Nanobody designs against a Peptoniphilus virulence-associated protein D region

The target is a region of virulence-associated protein D from Peptoniphilus, possibly a single domain of it.

Target sequence: MYAIVLDLNFEILKNHFEDPHKIAFDEISHELNKFAFEKTTGNIFIHRLEKDGLKDLYRAINRLSTIPWLKDSIRELRAFKIEDWSNFTSIIKES

Starting nanobody (VHH) sequence: QVQLQESGGGLVQPGGSLRLSCAASGSMKDLDLVGWYRQAPGKQRELVAAINIGGDTSYADSVKGRFTISRDNAKNTVYLQMNSLKPEDTAVYYCTATRLRGLDFYWGQGTQVTVSS

The predicted pose of the binder on its target:
């Protein structure tokens, strides 16, 4: 299962958006949803399909690379392969 | 920056085979994702095959079982072995790559593959 995380330059985002953190990530979510990547808490996008993860990742990176305001503001884009994805929220809340 | 140069294209009969090569200049060590796109006349570019640094591969449904992507990091080279070629595979094939960091997406100049009787 593949995941994407983006590190954006907030100073540059201000030049493009009035509420840059929210609006920028909404736009990114819109684009990445086309390739089955969904935003989680913490600004990480997780591929939701059991197959085609690498193909969808490659297409997503290609698409994002054509967006001028994103190219201006991005400091780093990382992708990583996740063996397991676990939610420990209830354990922490119930302890 | 990274420059990509394709070779190995040409004219081939249906059922035949070709092996495309892509030489990368500069540093390949930061190119975690490499692959091949193609563009047939009058169509949009489409991803054909991709391979990551760890050797995981992915293919378009139209080429599964016929095409094989591989990479040789020591030689800074990516290959696409194309078997059982069909007229529908006629296209310009582009070597592509992206860095682990940043949002840089590199394209080669393209090599023509023509499958015709």
């Amino acid at each position: 299962m593949y995941a994407i995380v983006l590190d954006l330059n907030f100073e540059i985002l201000k030049n493009h958006f009035e509420d840059p953190h929210k609006i920028a990530f909404d736009e990114i979510s819109h684009e990445l949803n086309k390739f089955a990547f969904e935003k989680t808490t913490g600004n990480i996008f997780i591929h939701r399909l059991e197959k085609d993860g690498l193909k969808d990742l490659y297409r997503a990176i290609n698409r994002l690379s054509t967006i001028p305001w994103l190219k201006d503001s991005i400091r780093e884009l990382r992708a990583f392969k996740i063996e397991d994805w676990s939610n420990f929220t209830s354990i922490i809340k119930e302890s | 920056q990274v420059q990509l140069q394709e070779s190995g294209g040409g004219l081939v009969q249906p059922g035949g085979s070709l092996r495309l090569s892509c030489a990368a200049s500069g540093s390949m060590k930061d190119l975690d994702l490499v692959g091949w796109y193609r563009q047939a006349p009058g169509k949009q570019r489409e991803l054909v095959a991709a391979i990551n640094i760890g050797g995981d591969t992915s293919y378009a449904d139209s080429v599964k079982g016929r095409f094989t992507i591989s990479r040789d990091n020591a030689k800074n080279t990516v290959y696409l072995q194309m078997n059982s070629l069909k007229p529908e595979d006629t296209a310009v094939y582009y070597c592509t790559a992206t860095r682990l960091r940043g949002l840089d997406f590199y394209w080669g100049q393209g090599t023509q593959v023509t499958v015709s009787s």

The site combines a helical surface, including target Leu54, Lys55, Tyr58, Ile61, Asn62 and Ser65, with neighboring loops and strands that carry Tyr2, Ile74, Leu77 and Lys81. The 117-residue binder meets it with all three CDRs and part of its framework. Numbering runs sequentially along each chain and follows no antibody scheme. All structures and binding outcomes here are computed, and none has been checked by experiment.

Each step edits the working design, the best so far, and is compared with it. Edits always name binder residues.

Step 1. The edits are p.Leu33Met + p.Asp104Glu. Leu33 in CDR1 packs against target Leu57 and Tyr58, while Asp104 in CDR3 has no lasting contact. Predicted binding is improved, and both edits enter the working design. Met33 keeps the leucine's partners and also reaches target Leu54, whereas Glu104 still has none. A longer, flexible side chain plausibly fills this hydrophobic patch better, though the pairing leaves the credit unassigned.

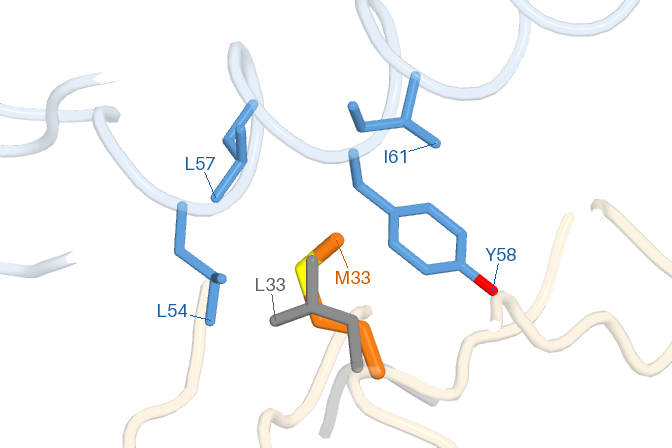
The p.Leu33Met edit beside target Leu54, Leu57, Tyr58 and Ile61, with the old side chain gray, the new one orange and target residues blue. Throughout, dashed lines are the polar contacts of just the one model drawn; the text follows the consensus of the predictions, so the two can differ.

Step 2. The edit p.Leu103Ala shortens a CDR3 residue that lies against target Leu64, Ser65 and Leu70 and hydrogen-bonds through its backbone to Lys71. It is computed to be strongly unfavorable and is dropped. Ala103 only grazes Ser65, and binder Thr98 and Leu100 lose their packing on target Ile61. The leucine appears to anchor the loop in a way a methyl group cannot.

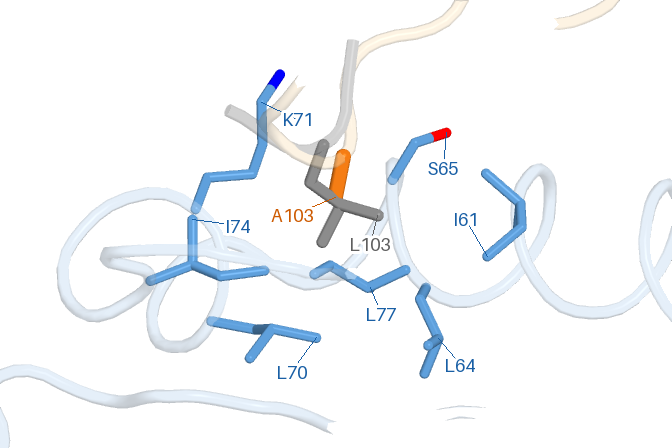
The p.Leu103Ala edit among target Leu64, Ser65, Leu70, Lys71 and Ile74.

Step 3. In CDR2, p.Tyr59Trp enlarges a ring that only brushes target Lys55. Predicted binding is essentially unchanged, so Tyr59 stays. Tryptophan makes the same glancing contact, suggesting that the position is too peripheral for extra aromatic surface to matter.

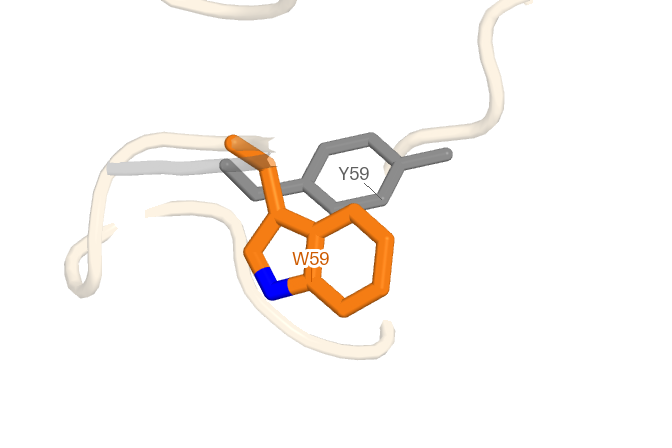
The p.Tyr59Trp edit, with no target residue near enough to draw.

Step 4. The pair p.Arg101Gln + p.Gly102Val alters CDR3, where Arg101 lightly touches target Leu77 and Gly102 skims Lys71 and Ile74. The result is computed to be about neutral, and neither edit is kept. Gln101 packs on target Glu76 and forms a backbone-to-backbone hydrogen bond with Leu77, while Val102 just reaches Ile74. These added strand contacts bring no evident net gain.

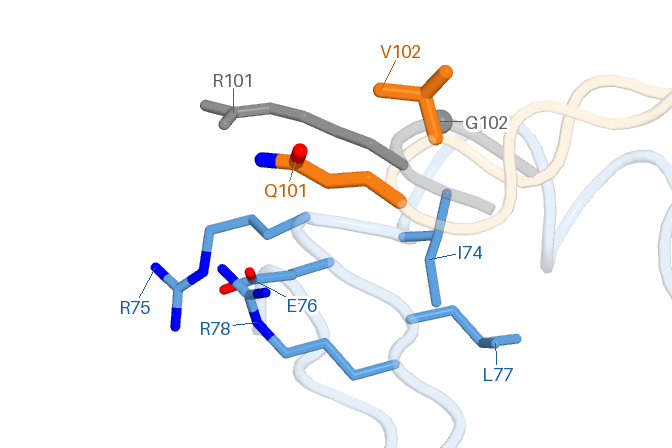
The p.Arg101Gln + p.Gly102Val edits beside the target stretch from Ile74 to Arg78.

Step 5. With p.Phe105Met, CDR3 gives up a ring that rests on target Tyr58, Ile61 and Asn62. Predicted binding is sharply reduced, and Phe105 is retained. Methionine still meets Tyr58 and Asn62 but misses Ile61, and binder Thr96 stops packing on Tyr58. A broad, rigid ring probably covers this helix face and supports its neighbors better than a flexible chain.

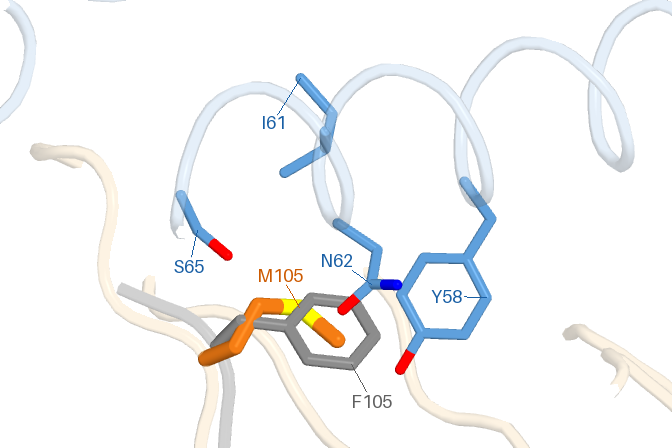
The p.Phe105Met edit facing target Tyr58, Ile61, Asn62 and Ser65.

Step 6. The edit p.Met33Trp replaces the CDR1 methionine that contacts target Leu54, Leu57 and Tyr58. It is predicted to impair binding severely and is discarded. The variant cannot be placed reliably on the target, so its contacts are unknown. Since leucine and methionine both fit here, the rigid indole is probably too bulky.

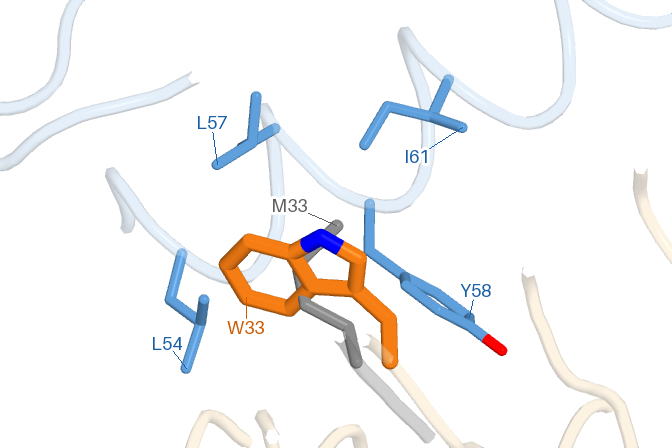
The p.Met33Trp edit near target Leu54, Leu57, Tyr58 and Ile61.

Step 7. Next, p.Leu103Tyr puts an aromatic residue in place of the CDR3 leucine seated on target Leu64, Ser65 and Leu70. Predicted binding is reduced, and the leucine stays. Tyr103 lies instead along target Ile74, Arg75 and Glu76, hydrogen-bonding to the Arg75 backbone. Binder Thr98 loses its packing on target Tyr58 and Ile61, and binder Tyr37 its hydrogen bond to Asn62. The ring seems not to fit the leucine's seat, and its new contacts apparently compensate only in part.

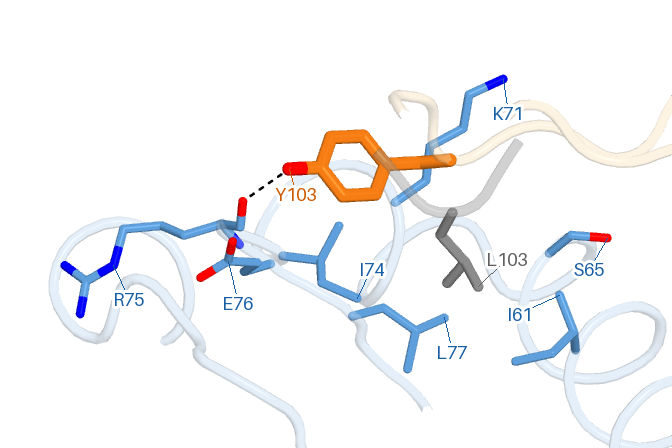
The p.Leu103Tyr edit with target Ser65, Lys71, Ile74, Arg75 and Glu76.

Step 8. At the base of CDR3, p.Thr96Ile changes a residue that packs on target Tyr58 and hydrogen-bonds to it through both side chain and backbone. The edit is computed to be highly unfavorable and is not adopted. No dependable binding geometry emerges. Isoleucine keeps threonine's branching but is larger and lacks the hydroxyl, so crowding, the missing hydrogen bond or both may be responsible.

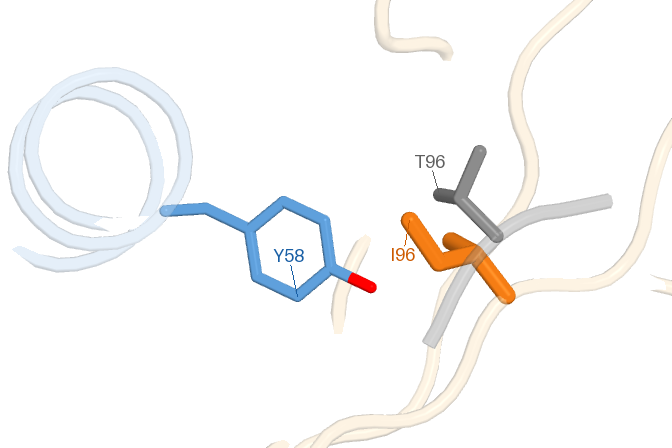
The p.Thr96Ile edit next to target Tyr58.

Step 9. The CDR2 edits p.Asn52Asp + p.Thr57Asn replace an asparagine hydrogen-bonded to target Tyr2 and a threonine in slight contact with target Leu54. Predicted binding is greatly reduced, and both are dropped. The binder's new Asp52 keeps the Tyr2 bond, packs on Leu54 and forms a salt bridge with target Lys81, while Asn57 remains marginal. Binder Asp56 loses its own bond to Tyr2. These contacts do not explain so large a loss, and neither edit is tested alone.

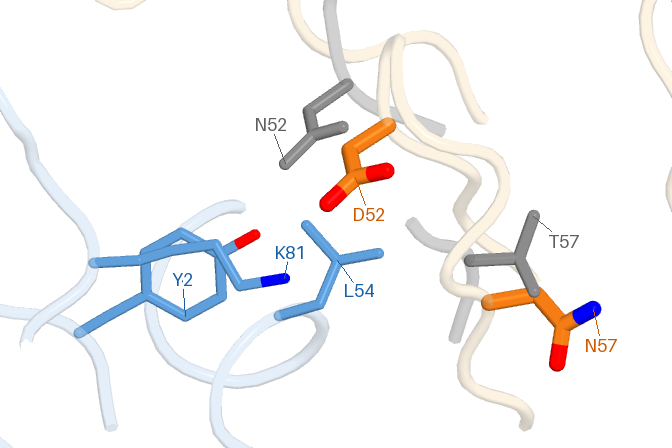
The p.Asn52Asp + p.Thr57Asn edits near target Tyr2, Leu54 and Lys81.

Step 10. The pair p.Gly54Ala + p.Gly55Leu adds side chains to CDR2 glycines that have no persistent target contact. Predicted binding is about unchanged, and the glycines remain. Neither new residue engages the target, although binder Asn52 now packs on target Leu54. This turn seems to tolerate the bulk because it lies clear of the interface.

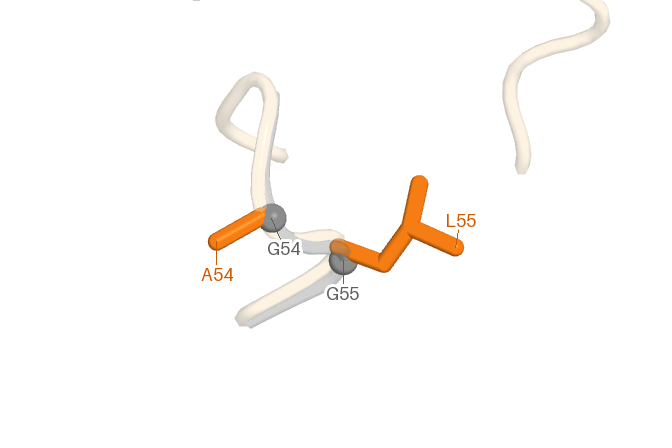
The p.Gly54Ala + p.Gly55Leu edits, with no target residue close enough to show.

Step 11. The edits are p.Gly35Phe + p.Tyr59Lys. Gly35 in CDR1 hydrogen-bonds through its backbone to target Tyr58, and Tyr59 in CDR2 grazes target Lys55. Together they are predicted to impair binding heavily, so neither is carried forward. The complex has no trustworthy arrangement. A phenyl ring intruding on the space of Tyr58 is the likelier cause, though a lysine close to Lys55 could contribute.

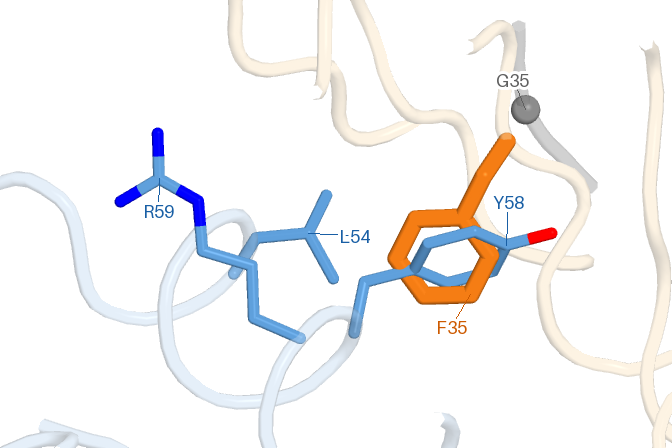
The p.Gly35Phe edit, laid onto the working design's pose, with target Leu54, Tyr58 and Arg59.

Step 12. With p.Thr96Trp, a large aromatic replaces the CDR3 threonine that packs and hydrogen-bonds against target Tyr58. Predicted binding is drastically reduced, and Thr96 stays. As with isoleucine, the binder finds no convincing placement. Both replacements add bulk and remove the hydroxyl, which suggests a need for a small polar residue without showing which property matters more.

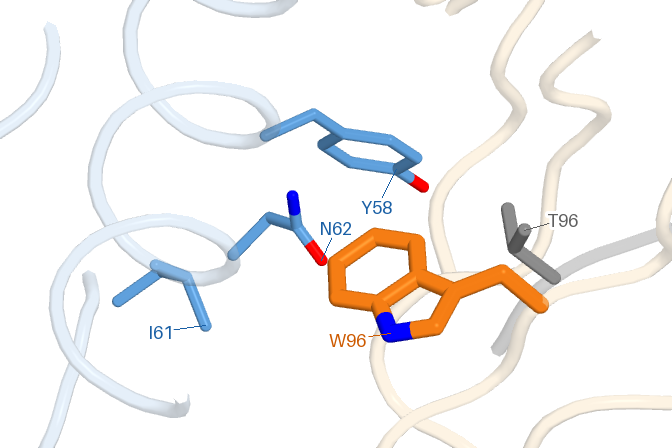
The p.Thr96Trp edit beside target Tyr58, Ile61 and Asn62.

Step 13. The edit p.Ser58Arg lengthens a CDR2 residue that sits against target Leu54 and Lys55. It is computed to be very unfavorable and is set aside. The modelled position of the binder becomes uncertain. Arginine may be too long for this close approach to the helix, and its positive charge would lie near that of Lys55.

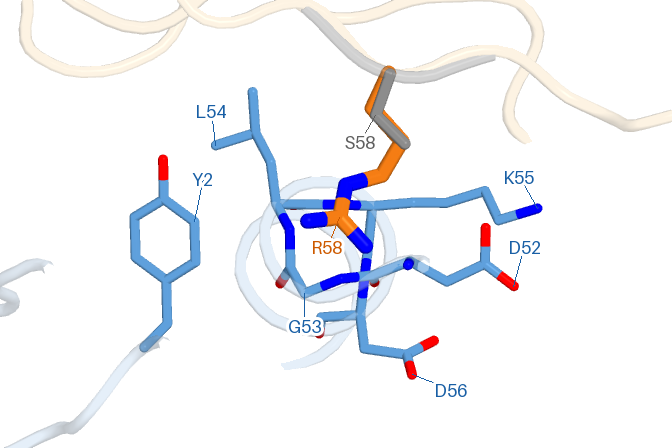
The p.Ser58Arg edit, overlaid on the working design's pose, near target Tyr2, Asp52, Leu54 and Lys55.

Step 14. In CDR1, p.Gly35Ala adds a methyl group to the glycine whose backbone bonds to target Tyr58. The edit is predicted to impair binding markedly, and glycine is kept. Ala35 packs on Tyr58, but the backbone hydrogen bond is gone. Binder Ala50 also loses Tyr58, while framework Tyr37 and Leu47 lose their contacts with target Asn62 and Arg59, respectively. Even this small side chain seems to push the helix out of its seat, consistent with the phenylalanine variant in step 11.

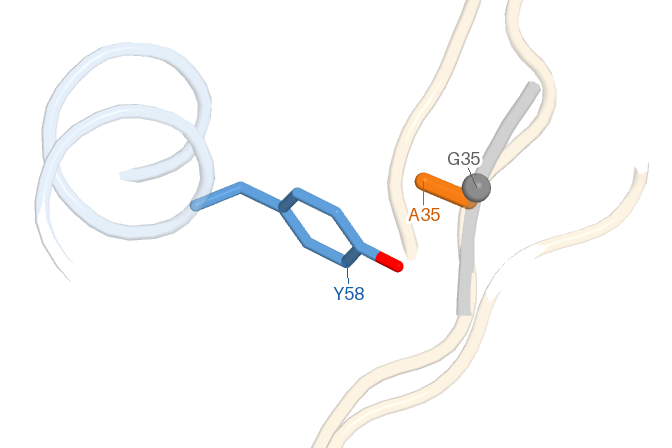
The p.Gly35Ala edit next to target Tyr58.

Step 15. The CDR3 pair p.Gly102Leu + p.Phe105Asn changes the glycine skimming target Lys71 and Ile74 and the ring covering target Tyr58, Ile61 and Asn62. Predicted binding is much reduced, and both edits are discarded. Leu102 only brushes Ile74 and Arg75. Asn105 hydrogen-bonds to target Asn62 and Ser65, but binder Tyr37, Thr96 and Thr98 all stop packing on Tyr58. Given step 5, losing the ring is the probable cause, although the leucine's share is not isolated.

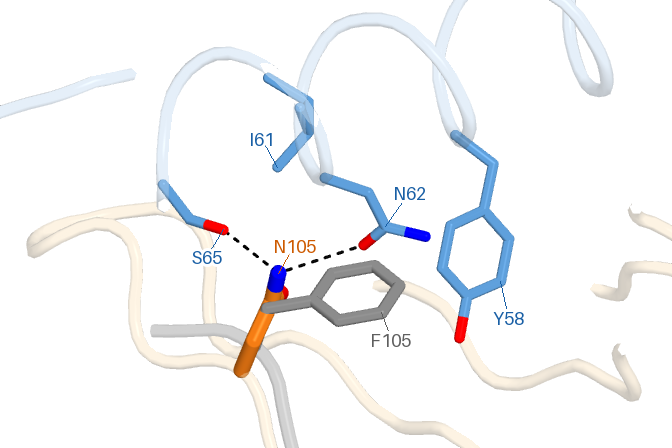
The p.Phe105Asn edit facing target Tyr58, Ile61, Asn62 and Ser65.

Step 16. The edit p.Gly102Arg puts a long, charged side chain on the CDR3 glycine at the edge of target Lys71 and Ile74. It is computed to be favorable and joins the working design. Arg102 hydrogen-bonds to the backbone of target Arg75, and binder Arg101 packs on Glu76 and pairs its backbone with Leu77. That pairing also appears in steps 4 and 15 without a net gain. The likelier advantage is therefore the bond to Arg75, which neither valine nor leucine makes.

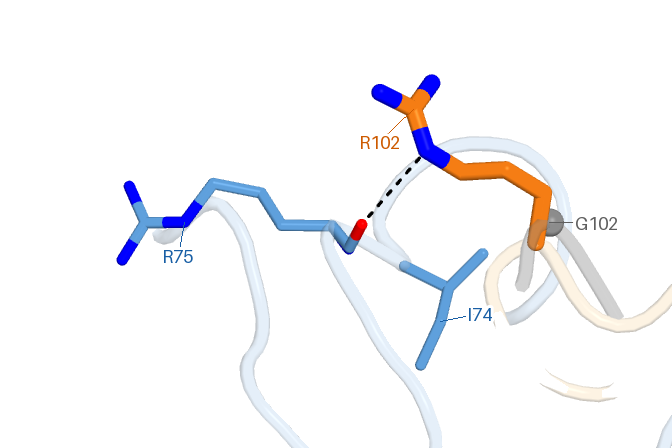
The p.Gly102Arg edit beside target Ile74 and Arg75.

Step 17. The edits p.Ser58Thr + p.Leu100Val affect the CDR2 serine against target Leu54 and Lys55 and the CDR3 leucine on target Ile61, Leu77 and Ala79. Predicted binding is effectively unchanged, and neither is adopted. Thr58 keeps the serine's partners, while Val100 holds Ile61 and Leu77 but falls short of Ala79. Binder Asp61 gains a salt bridge with target Lys55, and binder Asn52 loses its bond to target Tyr2. These conservative swaps appear tolerated, though gains and losses may be cancelling.

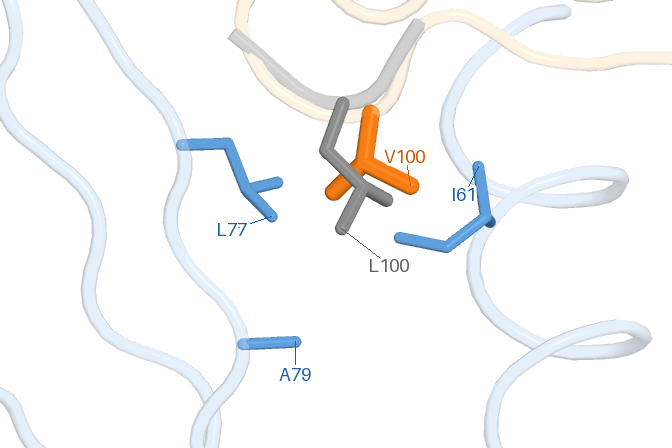
The p.Leu100Val edit with target Ile61, Leu77 and Ala79.

Step 18. In CDR3, p.Thr98Val + p.Leu103Ile replaces a threonine now only loosely touching target Tyr58 and Ile61 and a leucine packed on target Ile61, Leu64, Ser65 and Leu70. The pair is predicted to improve binding, and both enter the working design. Val98 packs on Tyr58 and Ile61. Ile103 gives up Ile61 but keeps the rest, extends to target Ile74 and Leu77, and makes a backbone hydrogen bond to Lys71. Closer hydrophobic fit at almost the same size is a plausible reason, though neither edit can be credited alone.

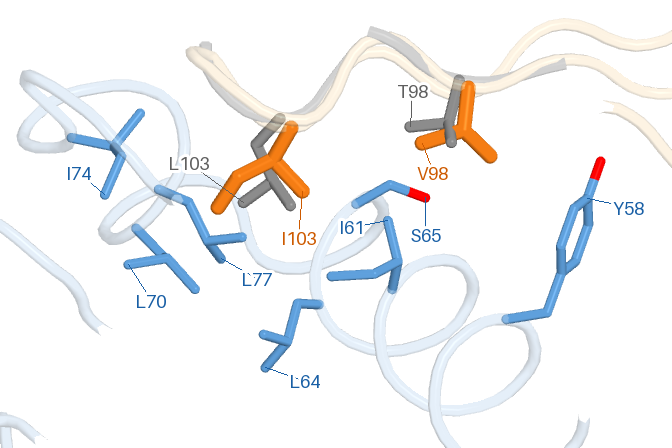
The p.Thr98Val + p.Leu103Ile edits among target Tyr58, Ile61, Leu64, Ser65, Leu70, Ile74 and Leu77.

Step 19. The pair p.Gly35Glu + p.Leu100Gly alters the CDR1 glycine bonded to target Tyr58 and the CDR3 leucine packed on target Ile61 and Leu77. It is computed to be strongly unfavorable and is dropped. No reliable complex is obtained. Glutamate probably crowds Tyr58, as even alanine seems to, and removing the leucine side chain may add to the loss.

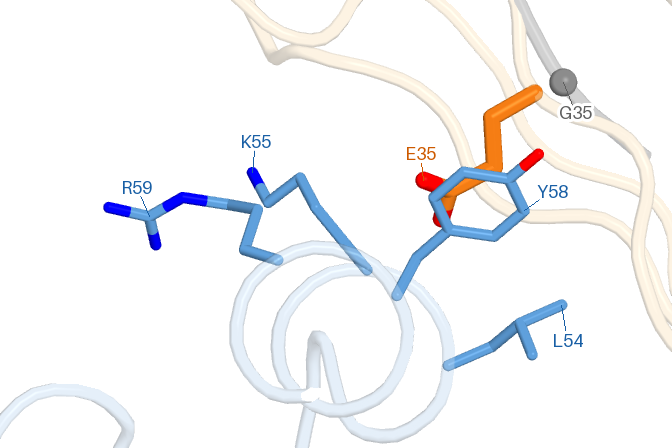
The p.Gly35Glu edit, laid onto the working design's pose, with target Leu54, Lys55, Tyr58 and Arg59.

The best design overall is the one from step 18, carrying p.Leu33Met + p.Thr98Val + p.Gly102Arg + p.Leu103Ile + p.Asp104Glu. Its predicted binding is greatly improved over the start, and its interface is modelled with confidence.

Final nanobody sequence: QVQLQESGGGLVQPGGSLRLSCAASGSMKDLDMVGWYRQAPGKQRELVAAINIGGDTSYADSVKGRFTISRDNAKNTVYLQMNSLKPEDTAVYYCTAVRLRRIEFYWGQGTQVTVSS

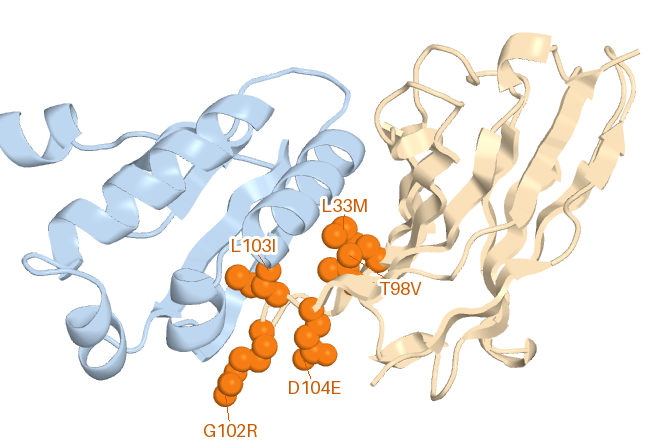
The whole final complex, with the target pale blue, the binder pale orange and side chains that differ from the start shown as orange spheres.

Above all, the predictions favor a close fit around target Tyr58. On the binder, that means glycine at 35, the small hydroxyl-bearing threonine at 96 and a phenylalanine ring at 105, with Tyr37, Leu47 and Ala50 completing the enclosure. Medium-sized nonpolar side chains suit the surrounding surface: methionine at 33 for target Leu54 and Leu57, valine at 98 and leucine or valine at 100 for target Ile61, and isoleucine or leucine at 103 for target Leu64 and Leu70. At the rim, they favor arginine at 102, reaching the target Arg75 backbone, and serine or threonine at 58. Binder Asn52 and Asp56 are best kept facing target Tyr2 and Lys81.

The changes to avoid are any side chain at binder position 35, larger nonpolar residues at 96, tryptophan at 33, arginine at 58, alanine or tyrosine at 103, and loss of the ring at 105. Added bulk at binder positions 54, 55 and 59 makes little predicted difference. New hydrogen bonds or salt bridges do not by themselves improve predicted binding, and the gains come in designs that preserve the packing around target Tyr58 and Ile61.